# Side-chain replacements in a nanobody against a bacterial VRR-NUC domain-containing protein

Target, a bacterial VRR-NUC domain-containing protein: MTPEGKVKKQVKKILDDIGAYHFSPMTAGFGRSGVPDIIACVKGKFIGIECKAGKNEPTLLQKHNMKLINQSGGLSIVVNESNIEALLTLVKEI

Starting nanobody (VHH), 113 residues: EVQLVESGGGVVQPGGSLRLSCVASRIDISPDVMAWYRQTPGNQRDWLATILVSGRSFYADSVKGRFTVSRDNAKNTVYLQMNSLRPEDTALYYCRDDVDNYWGQGTLVTVSS

The two are predicted to dock like this:
Amino acid sequence: MTPEGKVKKQVKKILDDIGAYHFSPMTAGFGRSGVPDIIACVKGKFIGIECKAGKNEPTLLQKHNMKLINQSGGLSIVVNESNIEALLTLVKEI
Amino acid sequence: EVQLVESGGGVVQPGGSLRLSCVASRIDISPDVMAWYRQTPGNQRDWLATILVSGRSFYADSVKGRFTVSRDNAKNTVYLQMNSLRPEDTALYYCRDDVDNYWGQGTLVTVSS
Repeated sequence: MTPEGKVKKQVKKILDDIGAYHFSPMTAGFGRSGVPDIIACVKGKFIGIECKAGKNEPTLLQKHNMKLINQSGGLSIVVNESNIEALLTLVKEI
Repeated sequence: EVQLVESGGGVVQPGGSLRLSCVASRIDISPDVMAWYRQTPGNQRDWLATILVSGRSFYADSVKGRFTVSRDNAKNTVYLQMNSLRPEDTALYYCRDDVDNYWGQGTLVTVSS
């Protein structure tokens, strides 16, 4: 399992533990590119979660999608090993 | 070039307060989620607080009730109000744009007895 795959598994466990609806978007060449790794609905809020390992960064297209999510009233967050607590806190308190 | 510049760090006694500022240039932070982190020597940066585009904020348990993050988009600035400071709060404090992944250079906070 890749380092980013481990982060993604941790994120999915957090979402499962709170009973949130979530899925991993798949591109088939016709959909929007650079969408978050995980889309979740938490207490009615649309949340896009980008999973990264270490110091890896979102691509320019991923950053663009995150800003669109934020501007639309949703929430986007980049999660790595150093900020899992941020995600836990957000899903608990949102 | 995009810059995040933290300021307001310094030396303070335990129980004291400091207000940190993070001024962004050449980037508009108003559509971005912003966060504060801190780092002690030899350790990774620890997440402290996140402020959403809406202004809603979230905190790590270690600082909840003592620290308050706020934003002033007209000034392109994020603040961290730190109250009831403890020696373990001694660290280099960083502002981060969580969307565009920019970091400041940090501002040093020393809490000494």

The site comprised two helical stretches of the target, K63 to Q71 and E85 to E93, the strand from L75 to V78, and adjoining loops. Initially, CDR1 and CDR3 met the first helix, where binder D32 and D100 formed salt bridges with target K67. CDR2 and framework residues covered the second.

All structures and outcomes were computed rather than measured, and real binding may differ. Numbering is sequential along each chain, and residues belong to the binder unless assigned to the target. Each variant was made from, and compared with, the baseline, meaning the best design at that point.

## CDR3 at the first helix, and the interface margins

With V99->L, the binder was predicted to hold the target about as firmly as before. Both side chains rested against target M66 and K67, so the extra carbon at this CDR3 position found no new partner. Valine was retained.

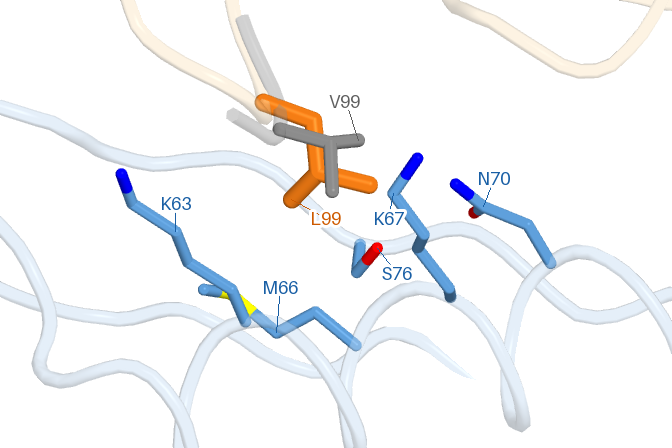
Close-up of V99->L, with the old side chain in gray, the new one in orange and target residues, including M66 and K67, in blue. Only one of the repeated predictions is pictured each time, with dashes for its possible hydrogen bonds; some don't hold up in repeat predictions, and the text doesn't count them.

According to the model, I29->F in CDR1 likely had little effect on binding. Neither residue made steady contact with the target, which may explain why an aromatic ring made little difference. The baseline was unchanged.

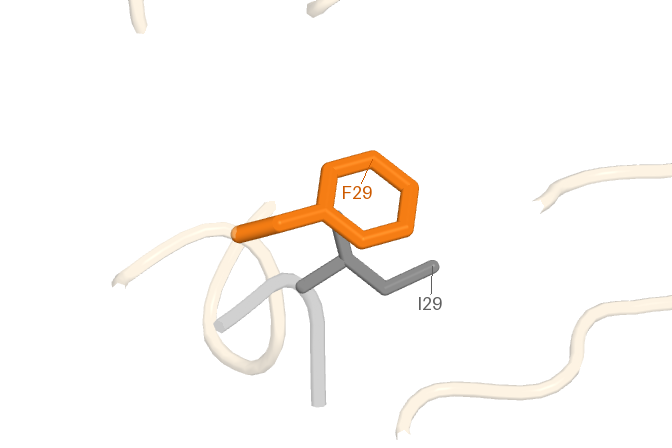
Close-up of I29->F, with no target residue near enough to draw.

For the Y59->Q variant, predicted affinity stayed roughly level. This CDR2 position only grazed target T89 with either side chain, suggesting that the tyrosine ring contributed little to the interface. The replacement was not adopted.

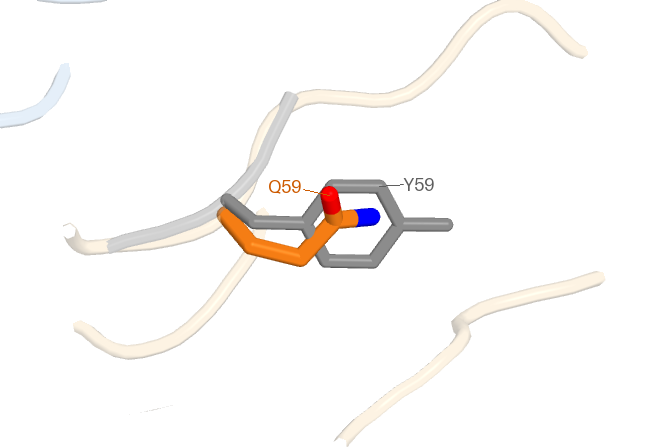
Close-up of Y59->Q, with no target residue within drawing range.

## CDR3 along the target strand and adjoining loop

The D98->E replacement was predicted to be strongly stabilizing for binding. Aspartate had only brushed target V78, whereas glutamate packed against target I77, hydrogen-bonded to target N83 and formed a main-chain hydrogen bond with the backbone of target V78. Binder Y37 and R96 also engaged target S82. The added methylene probably let the carboxylate reach its partner while the backbone settled against the strand. This variant became the baseline.

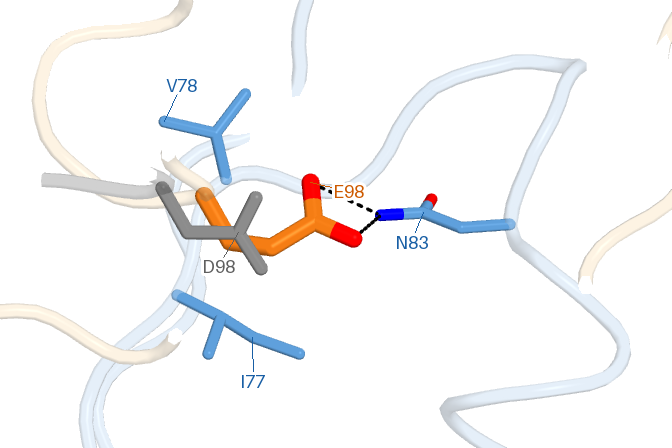
D98->E beside target I77, V78 and N83.

Owing to R96->S, the modelled interaction was severely undermined. Arginine had hydrogen-bonded to target S82, a gap that serine was presumably too short to span. Although W47 gained contacts with target S82 and N83, P31 lost its hold on the first helix, suggesting a wider shift of the binder. R96 was kept.

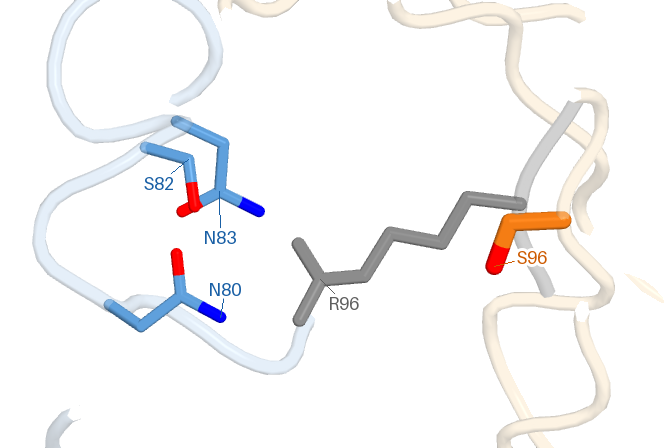
R96->S with target N80, S82 and N83.

## CDR1 at the first helix

The D28->L variant was expected to associate far less readily than the baseline and was discarded. Aspartate had lain at the edge of contact with target K67; leucine had no steady partner, and P31 again disengaged. Losing a negative charge near the lysine, or altering the loop's shape, may have mattered, but the slight direct contact did not explain so large an effect.

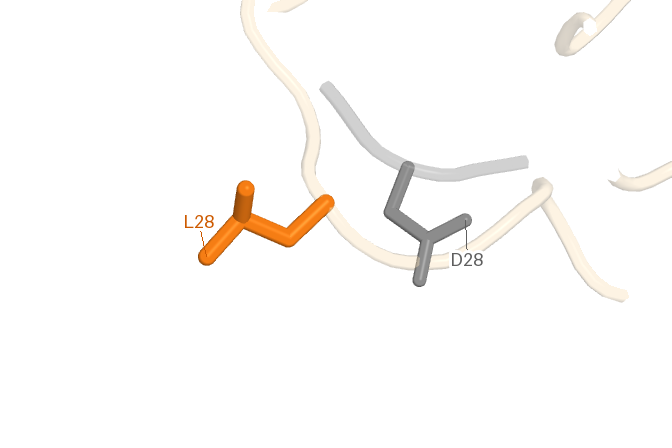
D28->L, with the old binder laid onto the new pose and no target residue near enough to draw.

With P31->E, the binder was predicted to hold the target far less firmly. Proline had packed against target K67 and Q71, and its backbone had hydrogen-bonded to target N70. Glutamate merely skimmed target N70 and Q71, and E98 lost its strand contacts. The rigid proline ring, which was retained, probably fitted the loop to the helix.

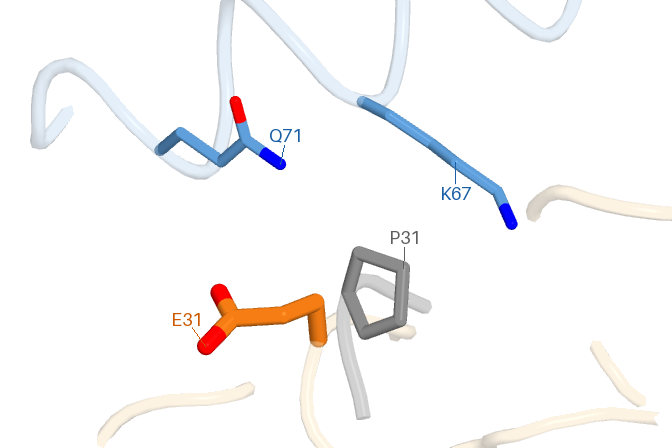
P31->E beside target K67 and Q71.

## CDR2 at the second helix

The model indicated that F58->S likely diminished binding. The phenyl ring had lain against target L90 and E93, which serine hardly reached. No other contacts changed, pointing to lost nonpolar packing as the cause. Phenylalanine stayed.

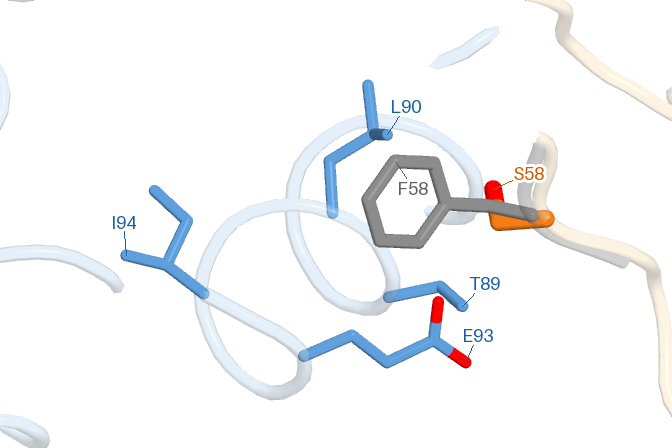
F58->S with target T89, L90, E93 and I94.

## CDR3 around target K63

For the Y102->F variant, computed affinity remained close to the baseline. Tyrosine had made only glancing contact with target K63, and phenylalanine made no steady contact, so the hydroxyl appeared dispensable in this baseline. The replacement was not carried forward.

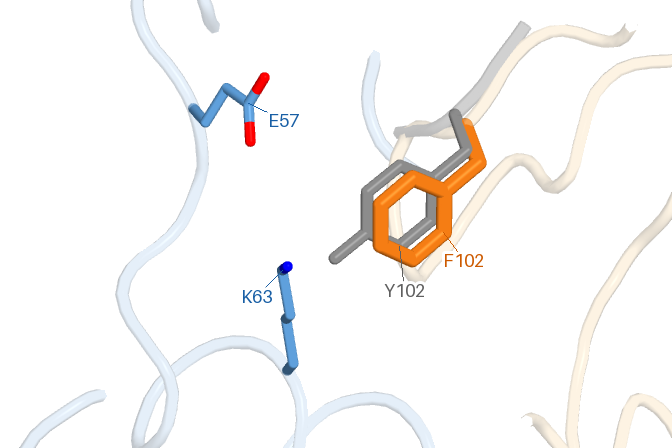
Y102->F with target E57 and K63.

The prediction for D100->N was a large stabilization of binding. Aspartate had formed a salt bridge with target K67 and used its backbone to hydrogen-bond to target K63. Asparagine still packed against and hydrogen-bonded to target K63, but the salt bridges from both positions 100 and 32 disappeared.

Elsewhere, T50 met target L90, N101 bonded to the backbone of target G54, and R96 switched from target S82 to N80. A neutral side chain may have allowed a better overall fit, outweighing ion pairs that often contribute little when exposed to water. The new baseline carried both E98 and N100.

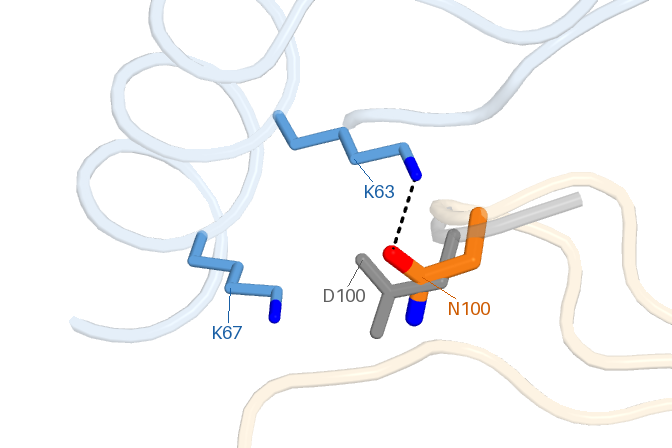
D100->N beside target K63 and K67.

After N100->S, the modelled interaction was essentially undisturbed. Serine kept the packing against target K63, although both it and Y102 now lacked a hydrogen bond to that lysine. Regained contacts, including the D32 salt bridge with target K67, may have compensated. Either small, neutral polar residue seemed acceptable, and N100 remained.

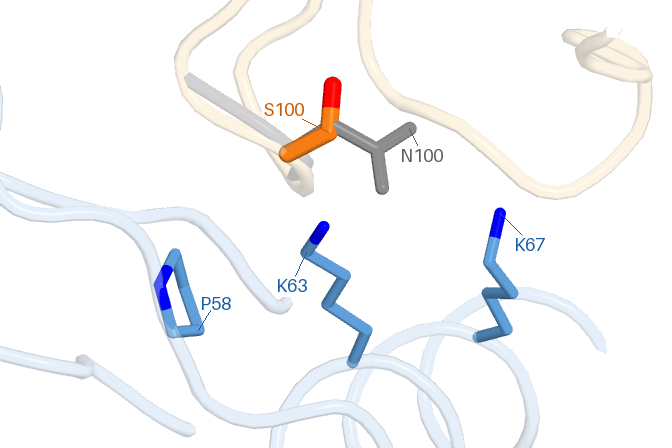
N100->S with target P58, K63 and K67.

The Y102->G variant was predicted to associate less readily than the baseline. By this stage tyrosine lay against target E57 and hydrogen-bonded to target K63, and glycine did neither. Added flexibility may also have loosened neighbouring N101 and W103, each of which lost a contact. Tyrosine was kept.

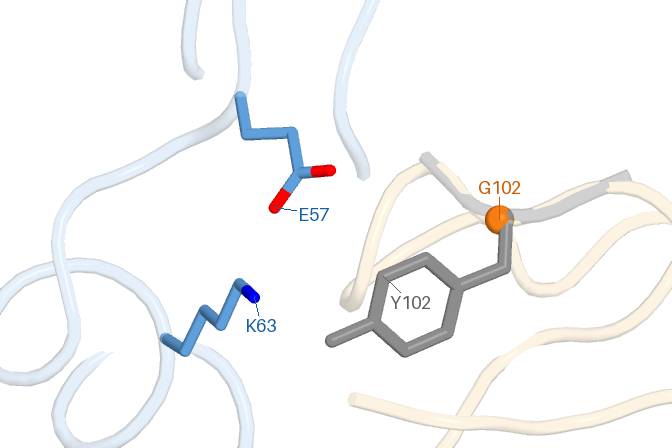
Y102->G with target E57 and K63.

## CDR1 between the strand and the first helix

With V33->M, the binder held the target much less firmly in the model. Both residues touched target I77, but with methionine present, P31 lost its contacts with target K67, N70 and Q71. The longer side chain plausibly pushed CDR1 away from the helix, and it was not adopted.

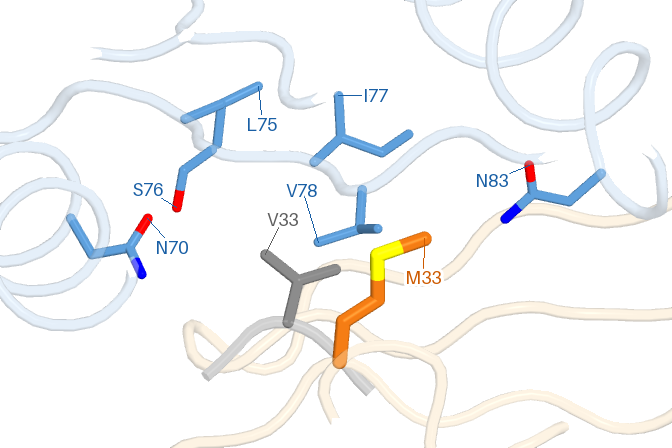
V33->M with target residues including N70, L75 and I77.

Judging from the model, D32->Y likely weakened binding greatly. Aspartate had only brushed target K67 and N70. Tyrosine packed against that lysine, but V33, T50 and R96 lost target I77, L90 and N80, respectively. Accommodating the ring apparently cost more across the interface than it gained locally. D32 stayed.

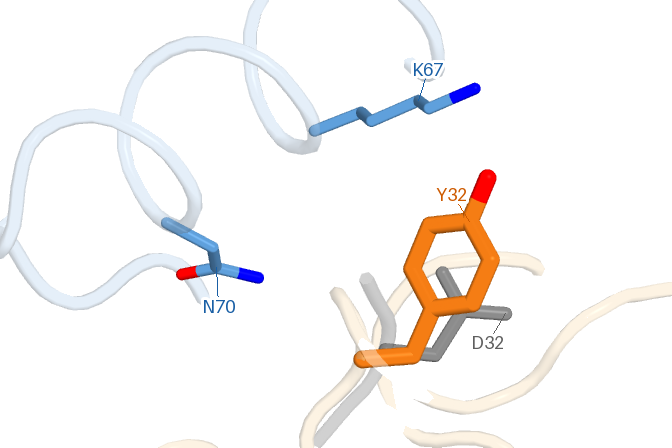
D32->Y beside target K67 and N70.

## Target backbone at the edges of the site

For the N101->S variant in CDR3, predicted affinity fell. The asparagine had hydrogen-bonded to the backbone of target G54 and N56, whereas serine simply rested against target E57. A short hydroxyl side chain probably could not bridge this loop as the amide had. The baseline stood.

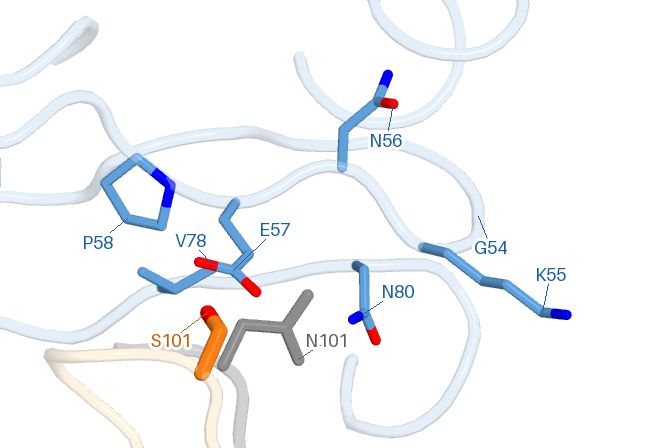
N101->S with target residues including G54, N56 and E57.

The R56->Y replacement in CDR2 was computed to be strongly destabilizing for binding. Arginine had hydrogen-bonded to the backbone of target E93 and lain along target I94. Tyrosine instead met target L90, and P31 came away from the first helix. A flexible, positive donor seemed better suited to this acidic end of the target, and arginine was retained.

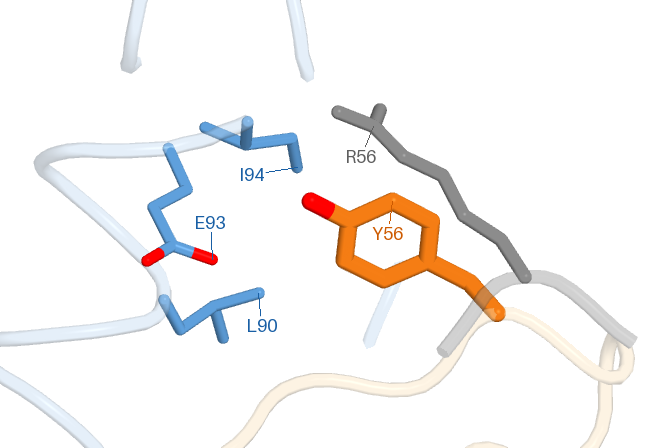
R56->Y with target L90, E93 and I94.

## CDR3 against target M66

As a result of V99->Y, the predicted interaction was greatly weakened. Valine had nestled against target K63, M66 and K67. Tyrosine kept target M66, reached target S76 and V78, and hydrogen-bonded to target N70 and the S76 backbone. However, P31 and V33 lost contacts, suggesting that the ring displaced CDR1. The variant was set aside.

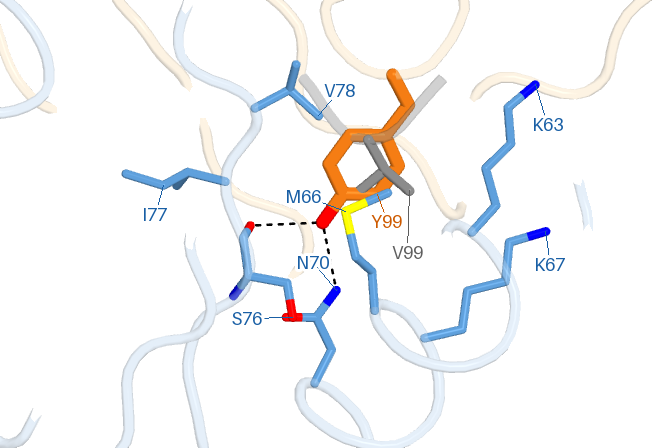
V99->Y with target residues including M66, N70, S76 and V78.

The V99->M variant was expected to associate far less readily than the baseline and was also dropped. Of valine's partners, methionine kept only target M66, and P31 and V33 again lost contacts. Since leucine had been tolerated in the starting design, a compact, branched side chain appeared preferable, although the baselines differed.

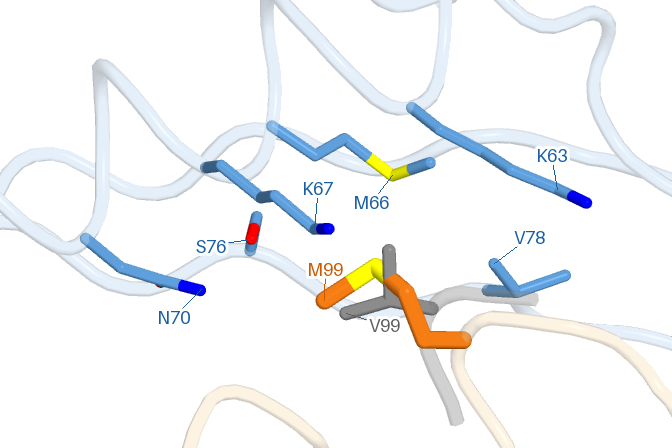
V99->M with target residues including K63, M66 and K67.

## CDR2 over target L90

With F58->I, the binder was predicted to hold the target less firmly. Phenylalanine had covered target L90, E93 and I94, whereas isoleucine rested on target T89 and L90. T50, N101 and W103 each lost a contact as well. Together with the serine variant, this suggested that the position benefited from the breadth of an aromatic ring, beyond hydrophobicity alone. F58 was retained.

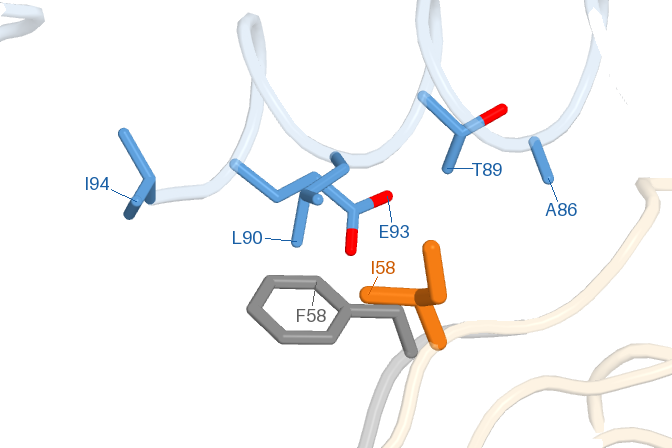
F58->I with target residues including T89, L90, E93 and I94.

## The interface as a whole

The best design combined D98->E and D100->N and was predicted to bind far better than the starting nanobody.

Final sequence: EVQLVESGGGVVQPGGSLRLSCVASRIDISPDVMAWYRQTPGNQRDWLATILVSGRSFYADSVKGRFTVSRDNAKNTVYLQMNSLRPEDTALYYCRDEVNNYWGQGTLVTVSS

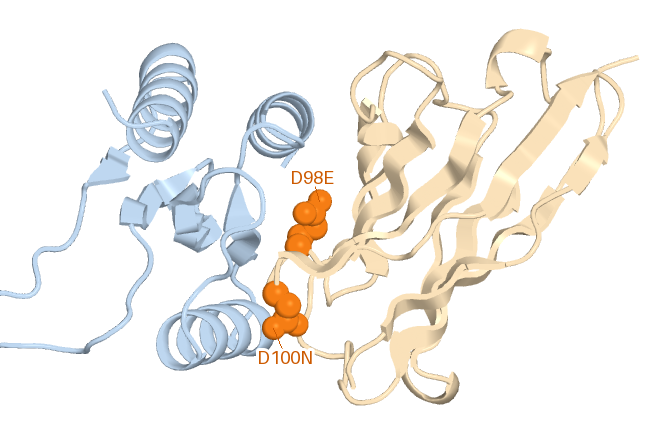
The final complex, with the target in pale blue, the binder in pale orange and the side chains from D98->E and D100->N as orange spheres.

The predictions favored a binder that engaged both helices and the intervening strand together. In CDR3, this meant glutamate at 98 against the strand, a compact hydrophobic residue at 99 and a small, neutral polar residue at 100. Around these, the long R96, the amide of N101 and the ring of Y102 reached the target's loops.

In CDR1, the model preferred rigid P31 on the first helix, small V33 on target I77, and aspartates at 28 and 32 despite their sparse contacts. At the second helix, it favored aromatic F58 over target L90 and the hydrogen-bond donor R56 at the backbone of target E93.

The changes to avoid, by these predictions, were shortening side chains at 58, 96, 101 or 102, and placing long or bulky ones at 32, 33 or 99. New local contacts did not pay when they came at the expense of CDR1's grip or of contacts across the wider site.